# Redesigning a nanobody against a DUF2007 domain-containing protein

The target, a DUF2007 domain-containing protein from Verrucomicrobiota: MQEVYRHHDSSSIGLIDGILRESGIPTLVKNWTGGNITEIPIPSLYPSIHVLEDAQADEAKRIIEEYLHQDTKELPEWTCPNCHNTVDGYLSECWSCQTER

The starting nanobody: QVQLQESGGGSVQPGGSLTLSCAASGYTSSIYMSGWFRQAPGKENEGVAAIYGSRGRTTYADSVKGRFTISRDNAKDTVYLRMNSLKPEDTAIYYCASHDSIFHPGGIFDYWGQGTQVTVSS

Folding the sequences together gives this model.
Amino acid sequence: MQEVYRHHDSSSIGLIDGILRESGIPTLVKNWTGGNITEIPIPSLYPSIHVLEDAQADEAKRIIEEYLHQDTKELPEWTCPNCHNTVDGYLSECWSCQTER
Amino acid sequence: QVQLQESGGGSVQPGGSLTLSCAASGYTSSIYMSGWFRQAPGKENEGVAAIYGSRGRTTYADSVKGRFTISRDNAKDTVYLRMNSLKPEDTAIYYCASHDSIFHPGGIFDYWGQGTQVTVSS
């Protein structure tokens, strides 16, 4: 079993999980309500999607990437309000400090 | 269990170059996020560069753009940081980090190496 996706928003988890299951990839969601438990972000408690078969992890990750980038136009860069690094528009959270856009 | 080992650190003069390597083992997937972080004495840990996604997208801290290049060789499970035009302020312990989930959002780096020292002095 391997984690392939993590998001604090349970709606995003439910949608992605449904897409993977419809593609024939069995999954388990952990910490389903974790993103709503605390007022301080704790990413290790965020809801996460795991594939049951490790061999399907790469396929699952490719399906997730394609879904997240359905629009082929590259999103603009943004500046992290916490650490001030420039962040790729592909990412909705800062890669350095996990602050949301 | 994923294990990361940095190598390639050392001492160079200002304007010099080094290439750091981060060898990984224990992955069950070839698509993962990797990054380099550094910590200078008396300073907080800071992100230097990251590589992520199946297409190998890259991002850099503003302080290293144009001087440092991150790359990945998936056949070897190895991530590289090529550092050119090194300055004394680049002196730090450099850490490799990785995460095997799609980075969206809340990606934290679950796995860290022990670090390799880079010293830039005249």
């Amino acid at each position: 079993m391997q984690e392939v996706y993590r998001h604090h928003d349970s709606s995003s988890i439910g949608l992605i999980d449904g897409i993977l299951r419809e593609s024939g990839i069995p999954t388990l969601v952990k910490n389903w309500t974790g993103g709503n438990i605390t007022e301080i972000p704790i990413p290790s408690l965020y809801p996460s999607i795991h594939v049951l078969e490790d061999a399907q992890a790469d396929e699952a990750k490719r399906i997730i990437e394609e879904y997240l980038h359905q629009d082929t136009k590259e999103l603009p860069e943004w500046t992290c309000p916490n650490c001030h690094n420039t962040v790729d528009g592909y990412l909705s959270e800062c890669w350095s400090c996990q602050t949301e856009r | 269990q994923v294990q990361l080992q940095e190598s390639g650190g050392g001492s160079v003069q200002p304007g010099g170059s080094l290439t750091l390597s981060c060898a990984a083992s224990g992955y069950t997937s070839s698509i993962y996020m990797s990054g380099w972080f550094r910590q200078a004495p008396g300073k907080e840990n800071e992100g230097v560069a990251a590589i992520y996604g199946s297409r190998g997208r890259t991002t850099y801290a503003d302080s290293v753009k144009g001087r440092f290049t991150i790359s990945r060789d998936n056949a070897k499970d190895t991530v590289y940081l090529r550092m050119n035009s090194l300055k004394p302020e680049d002196t730090a312990i450099y850490y490799c980090a990785s995460h095997d989930s799609i980075f969206h959002p809340g990606g934290i780096f679950d796995y860290w190496g022990q670090g390799t020292q880079v010293t830039v002095s005249s």

Residues are numbered sequentially along each chain. The site spans the target's strand from Gln2 to Arg6, a helix bearing Asp58, Lys61 and Glu65, and a patch around Asp88 and Trp95. The nanobody meets it mainly through its three binding loops, CDR1, CDR2 and CDR3.

However believable, the structures and binding effects here are computed, not measured. Each candidate is compared with the parent, the best design so far, and its replacements carry forward only where stated.

## Ser29Lys, Tyr52Ser and Arg57Gln

What happens when CDR1 gains a charge while CDR2 loses a charge and a ring?

Prediction: The candidate is expected to be a weaker binder. In the parent, Ser29 hydrogen-bonds to target Lys61, while Tyr52 and Arg57 both engage target Asp88 and Tyr90. The candidate cannot be placed reliably, but losing Arg57's salt bridge and putting lysine beside lysine could both hurt.

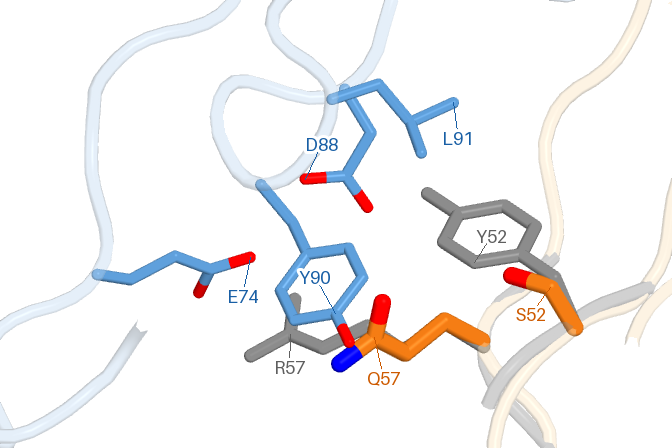
Tyr52Ser and Arg57Gln on the parent's pose near target Asp88, Tyr90 and Leu91, with old side chains gray, new ones orange and target residues blue. Here and below, any dashes link polar atoms that lie close in one sampled model; the text follows the consensus of the predictions, so the two can differ.

## Gly53Leu, Ser54Ala and Gly107Thr

How does enlarging two glycines and removing a hydroxyl fare?

Prediction: A weaker binder is expected. The parent's Ser54 hydrogen-bonds to target Glu65 through backbone and side chain, and alanine cannot supply the latter bond. Both glycines graze the target, so crowding is possible, though the new arrangement is uncertain.

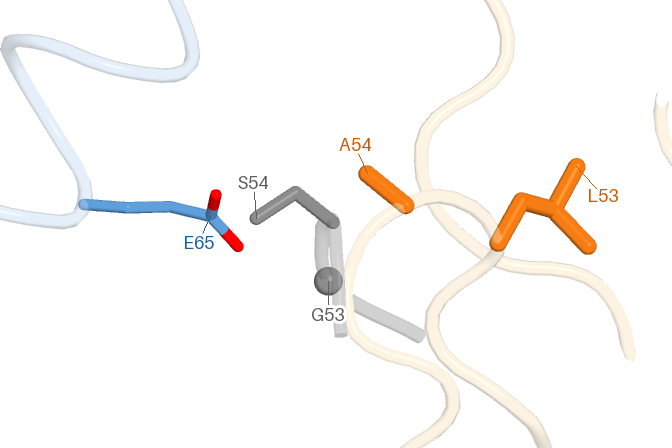
Ser54Ala and Gly53Leu on the parent's pose, beside target Glu65.

## Ile31Tyr, Ser54Gly and Arg57Lys

What comes of adding a ring to CDR1 and trimming CDR2?

Prediction: Binding is expected to stay about the same. Gly54 retains the backbone hydrogen bond to target Glu65, and Lys57 retains the salt bridge to target Asp88, suggesting these matter more than the lost hydroxyl and packing on target Tyr90. Neither residue at binder position 31 makes lasting contact.

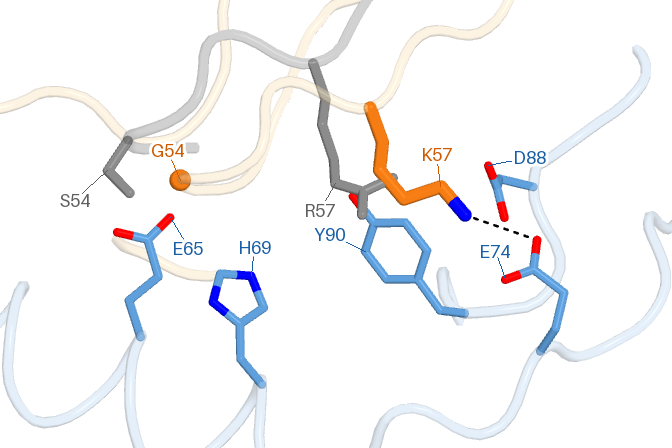
Arg57Lys and Ser54Gly with target Glu65, Asp88 and Tyr90.

## Ile102Asp

What does aspartate do in place of this CDR3 isoleucine?

Prediction: It is expected to make a weaker binder. Ile102 pairs its backbone with target Val4 and rests against target Tyr5, Lys61 and Ile64. No dependable pose emerges with aspartate, probably because this largely nonpolar contact poorly accommodates a charge.

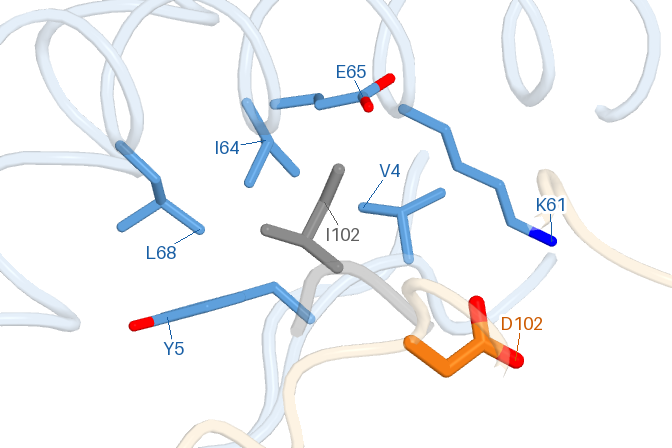
Ile102Asp among target Val4, Tyr5, Lys61 and Ile64.

## Met33Leu

How does leucine compare with methionine in CDR1?

Prediction: The two are expected to bind similarly. Met33's faint contact with target Trp95 disappears, as does binder Thr59's hydrogen bond to that residue, apparently at little cost.

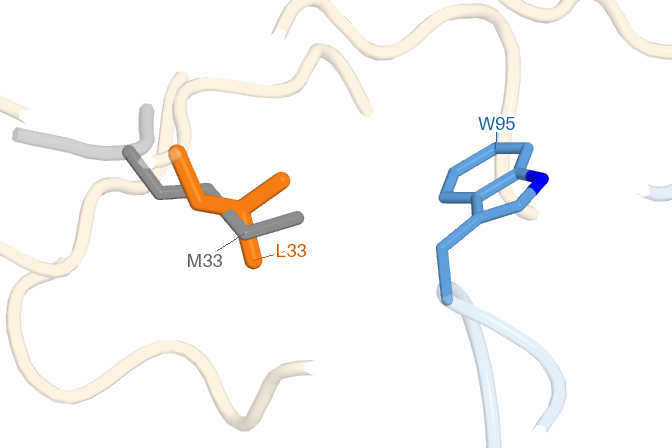
Met33Leu beside target Trp95.

## Ser101Phe

What if a CDR3 serine becomes phenylalanine?

Prediction: No real change in binding is expected. Serine hydrogen-bonds to target Glu3 and the backbone of Tyr5, whereas phenylalanine lies against target Arg6. The new packing may offset the lost bonds.

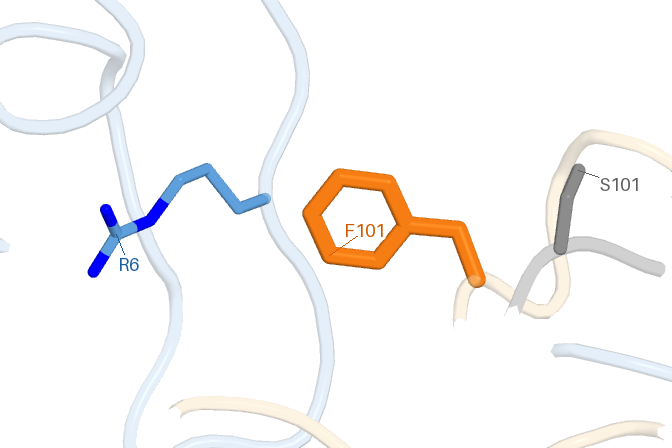
Ser101Phe beside target Arg6, with the parent overlaid on the new pose.

## Met33Tyr, Gly53Asn and Ile102Leu

What follows from one replacement in each loop?

Prediction: This combination is expected to be a weaker binder. The parent's Met33 and Gly53 only brush the target, while Ile102 packs between its strand and helix. Added bulk or leucine's different branching could spoil the fit, but without a reliable pose the cause stays open.

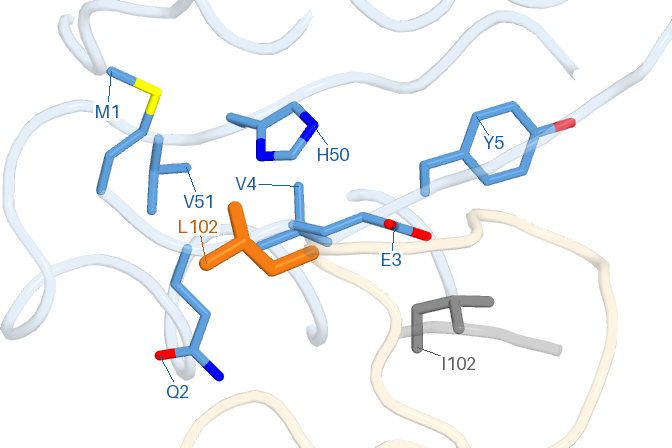
Ile102Leu on the parent's pose, near target Glu3, Val4 and Tyr5.

## Ser30Arg, Thr59Trp and Asp100Ser

How do two larger side chains and one less acid affect the design?

Prediction: They are expected to yield a weaker binder. In the parent, Ser30 hydrogen-bonds to target Asp58, Thr59 to target Thr86 and Trp95, and Asp100's backbone to target Lys61. The candidate's placement is unresolved, but bulky residues may not fit where the small hydroxyl-bearing ones sit.

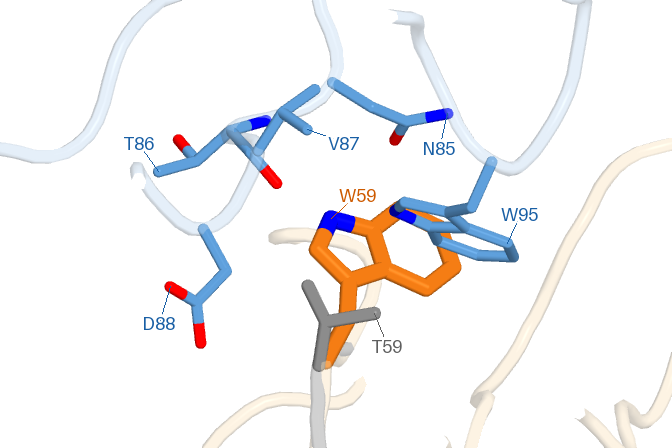
Thr59Trp on the parent's pose, near target Thr86 and Trp95.

## Ser30Asn, Gly53Thr and Phe103Ser

What is the effect of these three polar replacements?

Prediction: The expected result is a weaker binder, with no trustworthy pose. Asparagine may disturb Ser30's bonds to target Asp58, and threonine may crowd target Glu65. The parent's Phe103 has no consistent contact to lose.

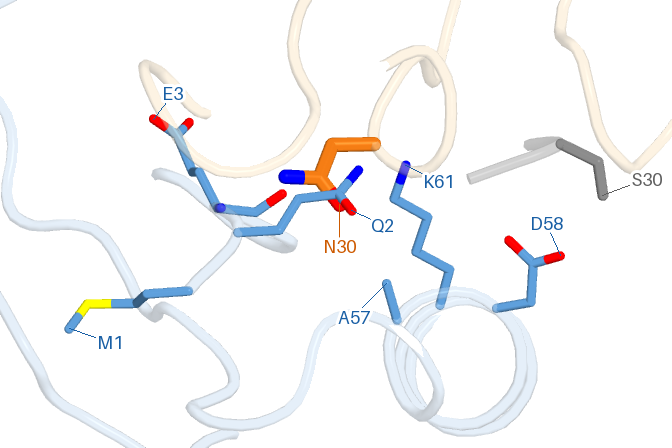
Ser30Asn on the parent's pose, near target Asp58 and Lys61.

## Ile31Pro

What does proline do in CDR1?

Prediction: The candidate is expected to be a stronger binder and becomes the parent. Ile31 lacks a steady partner, and proline only skims target Lys61. Binder Ser29 gains a hydrogen bond to target Gln2, although Thr59 loses one to target Thr86. Proline's restricted backbone may help by holding the loop in a useful shape.

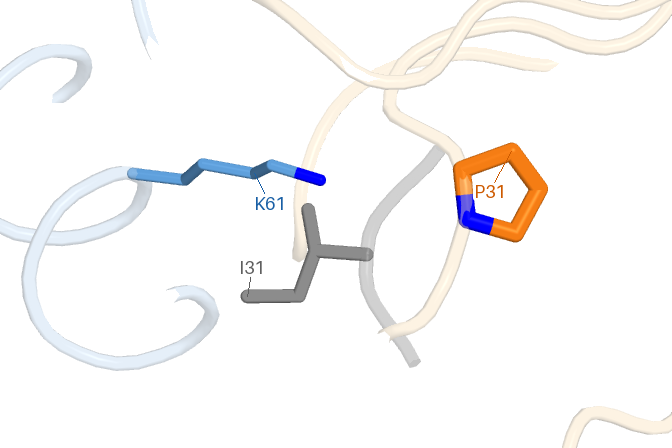
Ile31Pro beside target Lys61, with the parent overlaid on the new pose.

## Asp100Asn

What changes when a CDR3 acid becomes an amide?

Prediction: A stronger binder is expected, and Asn100 carries forward. It keeps the backbone bond to target Lys61 and adds side-chain hydrogen bonds to target Gln2, Lys61 and the Glu3 backbone. Unlike aspartate, asparagine both donates and accepts hydrogen bonds, which likely suits these mixed partners.

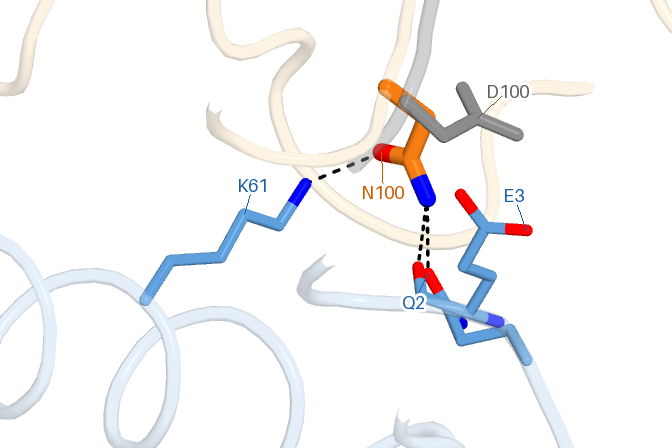
Asp100Asn with target Gln2, Glu3 and Lys61.

## Ser30Leu, Tyr52Phe and Ile102Arg

What if two hydroxyls go and CDR3 gains an arginine?

Prediction: The candidate is expected to be a much weaker binder, and it finds no convincing position. The parent's Ser30 bonds through its backbone to target Asp58 and Lys61, where leucine might intrude. Phenylalanine cannot make Tyr52's hydrogen bond to target Asp88, and arginine would put positive charge near target Lys61. Any of these could contribute.

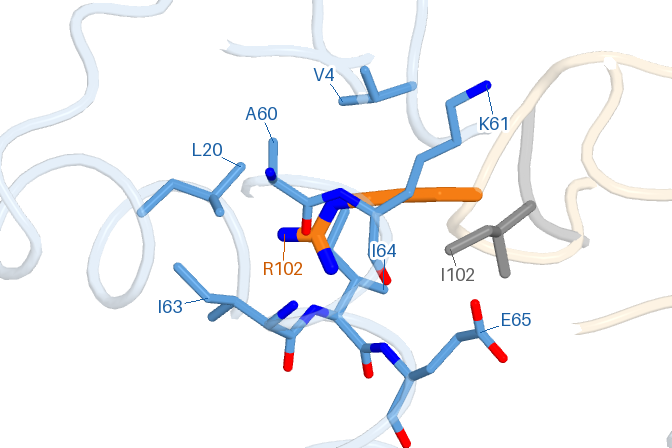
Ile102Arg on the parent's pose, near target Val4, Lys61 and Ile64.

## Ser29His

How does histidine serve in place of this CDR1 serine?

Prediction: It is expected to give a far weaker binder. Histidine preserves the hydrogen bonds to target Gln2 and Lys61 and adds packing on target Gln2 and Ala57, while binder Asn100 loses its bond to Gln2. These contacts do not explain so large a drop.

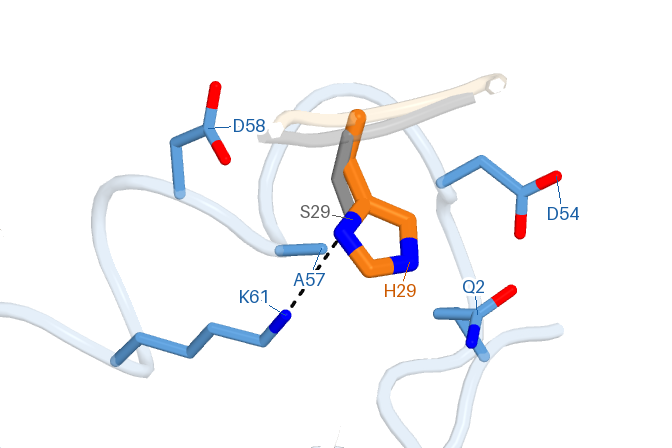
Ser29His with target Gln2, Ala57 and Lys61.

## Ser101Thr, Phe103Tyr and His104Pro

What comes of reworking CDR3 on both sides of Ile102?

Prediction: This candidate is expected to be a stronger binder, and all three replacements are kept. Thr101 maintains the hydrogen bond to target Glu3. Where Phe103 leans on target Tyr5, Tyr103 reaches target Arg6, His7, His8 and Tyr46 and hydrogen-bonds to Glu93. Pro104 trades histidine's contact with target Arg6 for Tyr5 and His7. A new hydroxyl and a stiffer loop may both help, but their effects cannot be separated.

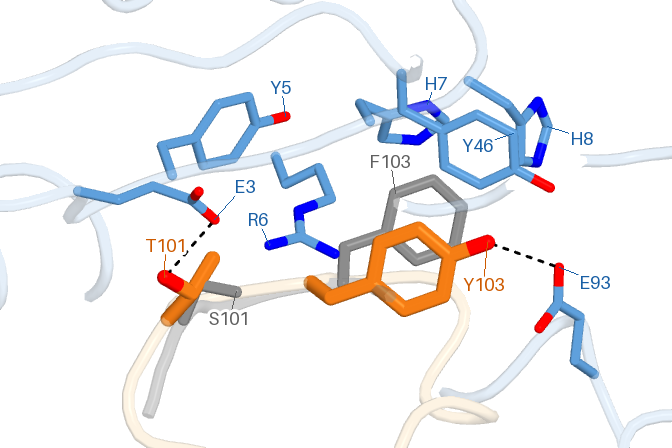
Ser101Thr and Phe103Tyr with target Glu3, Arg6, Tyr46 and Glu93.

## Ser54Val, Gly106Arg and Ile108Arg

How does a CDR2 valine fare alongside two CDR3 arginines?

Prediction: A much weaker binder is expected. Val54 keeps the backbone bond to target Glu65, and Arg106, like glycine, makes only glancing contact. Binder position 108 shifts from target Pro43 to Gln98, and Thr59 loses its bond to target Trp95. The long arginines may be unsettling the interface.

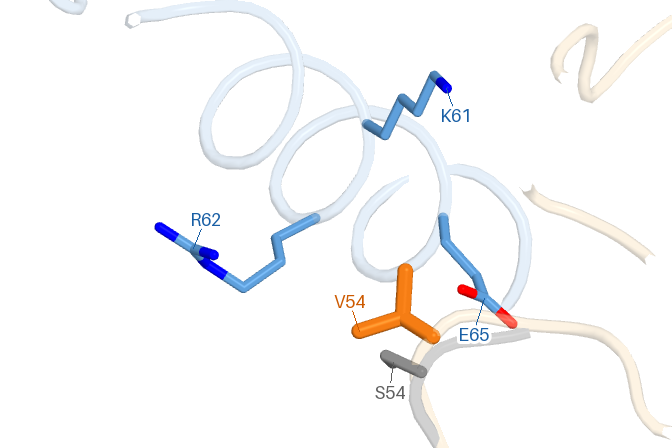
Ser54Val with target Lys61, Arg62 and Glu65.

## Gly106Arg

What does this arginine do alone?

Prediction: It is expected to make a weaker binder. Glycine sits lightly against target Leu91 and Trp95, whereas arginine reaches target Gln98. Binder Tyr103 loses its hydrogen bond to target Glu93, and Ile102 its packing on target Glu65, suggesting that the loop shifts to make room.

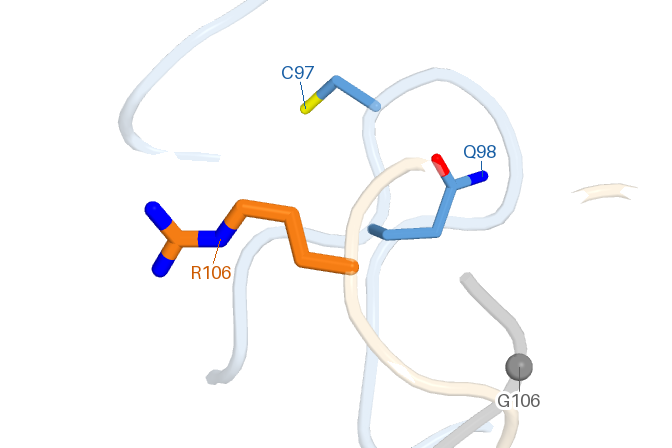
Gly106Arg near target Cys97 and Gln98, with the parent overlaid on the new pose.

## Ser54Val, Arg55Tyr and His99Thr

What happens when Val54 comes with a neighboring tyrosine and a CDR3 threonine?

Prediction: Together they are expected to make a stronger binder, which becomes the parent. Val54 adds packing to its backbone bond with target Glu65, and Tyr55 takes over arginine's contact with target His69. Binder position 99 has no steady contact before or after. Elsewhere, Thr59 gains a hydrogen bond to the target's Asp88 backbone and Tyr103 one to target His8. The fit may improve broadly, with no single replacement clearly responsible.

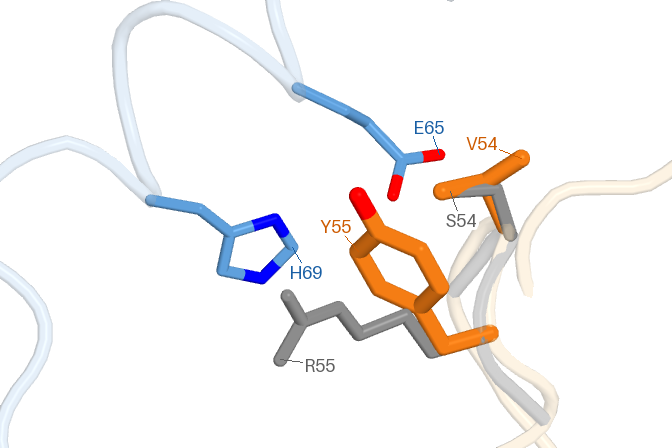
Ser54Val and Arg55Tyr with target Glu65 and His69.

## Gly106Ser

How does a small polar side chain compare with glycine here?

Prediction: The candidate is expected to be a far weaker binder. Glycine grazes target Leu91, and serine adds only faint contacts with target Glu93 and Cys94. Other contacts rearrange, including the loss of binder Thr59's bond to target Asp88. The loop may need glycine's small size or backbone freedom.

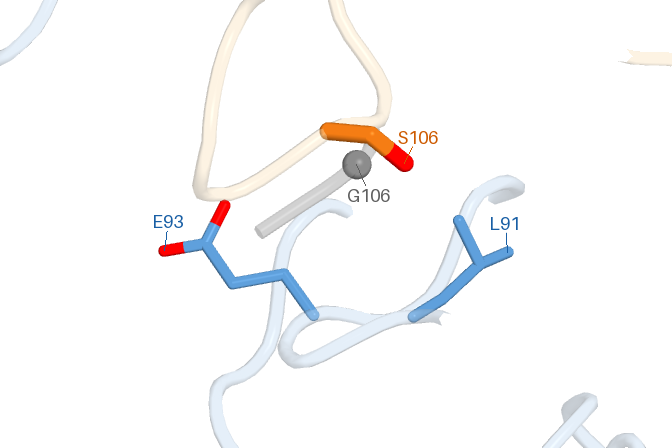
Gly106Ser beside target Leu91 and Glu93.

## The resulting design

The best design carries Ile31Pro, Ser54Val, Arg55Tyr, His99Thr, Asp100Asn, Ser101Thr, Phe103Tyr and His104Pro. It is expected to be a much stronger binder than the starting nanobody, and its interface is confidently modelled.

Its sequence: QVQLQESGGGSVQPGGSLTLSCAASGYTSSPYMSGWFRQAPGKENEGVAAIYGVYGRTTYADSVKGRFTISRDNAKDTVYLRMNSLKPEDTAIYYCASTNTIYPPGGIFDYWGQGTQVTVSS

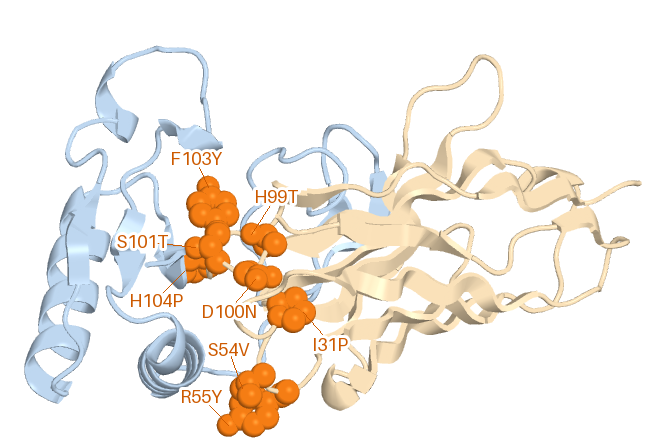
The final complex, with the target pale blue, the binder pale orange and side chains that differ from the start as orange spheres.

## What does this target want from a binder?

The predictions favor an interface centered on CDR3, with an amide at 100 and nonpolar isoleucine at 102 against target Tyr5, Lys61 and Ile64. Binder Thr101, Tyr103 and Pro104 are favored as a set, though 101 also tolerates phenylalanine in the starting design.

In CDR1, they favor small serines at 29 and 30, followed by proline. In CDR2, the favored designs offer target Asp88 a tyrosine at 52 and a positive charge at 57, bond to target Glu65 through the backbone at 54, and keep Thr59 against target Trp95.

The predictions argue against aspartate at binder position 102, histidine at 29, and replacing Gly106, where both a small and a large side chain fare poorly despite making new contacts.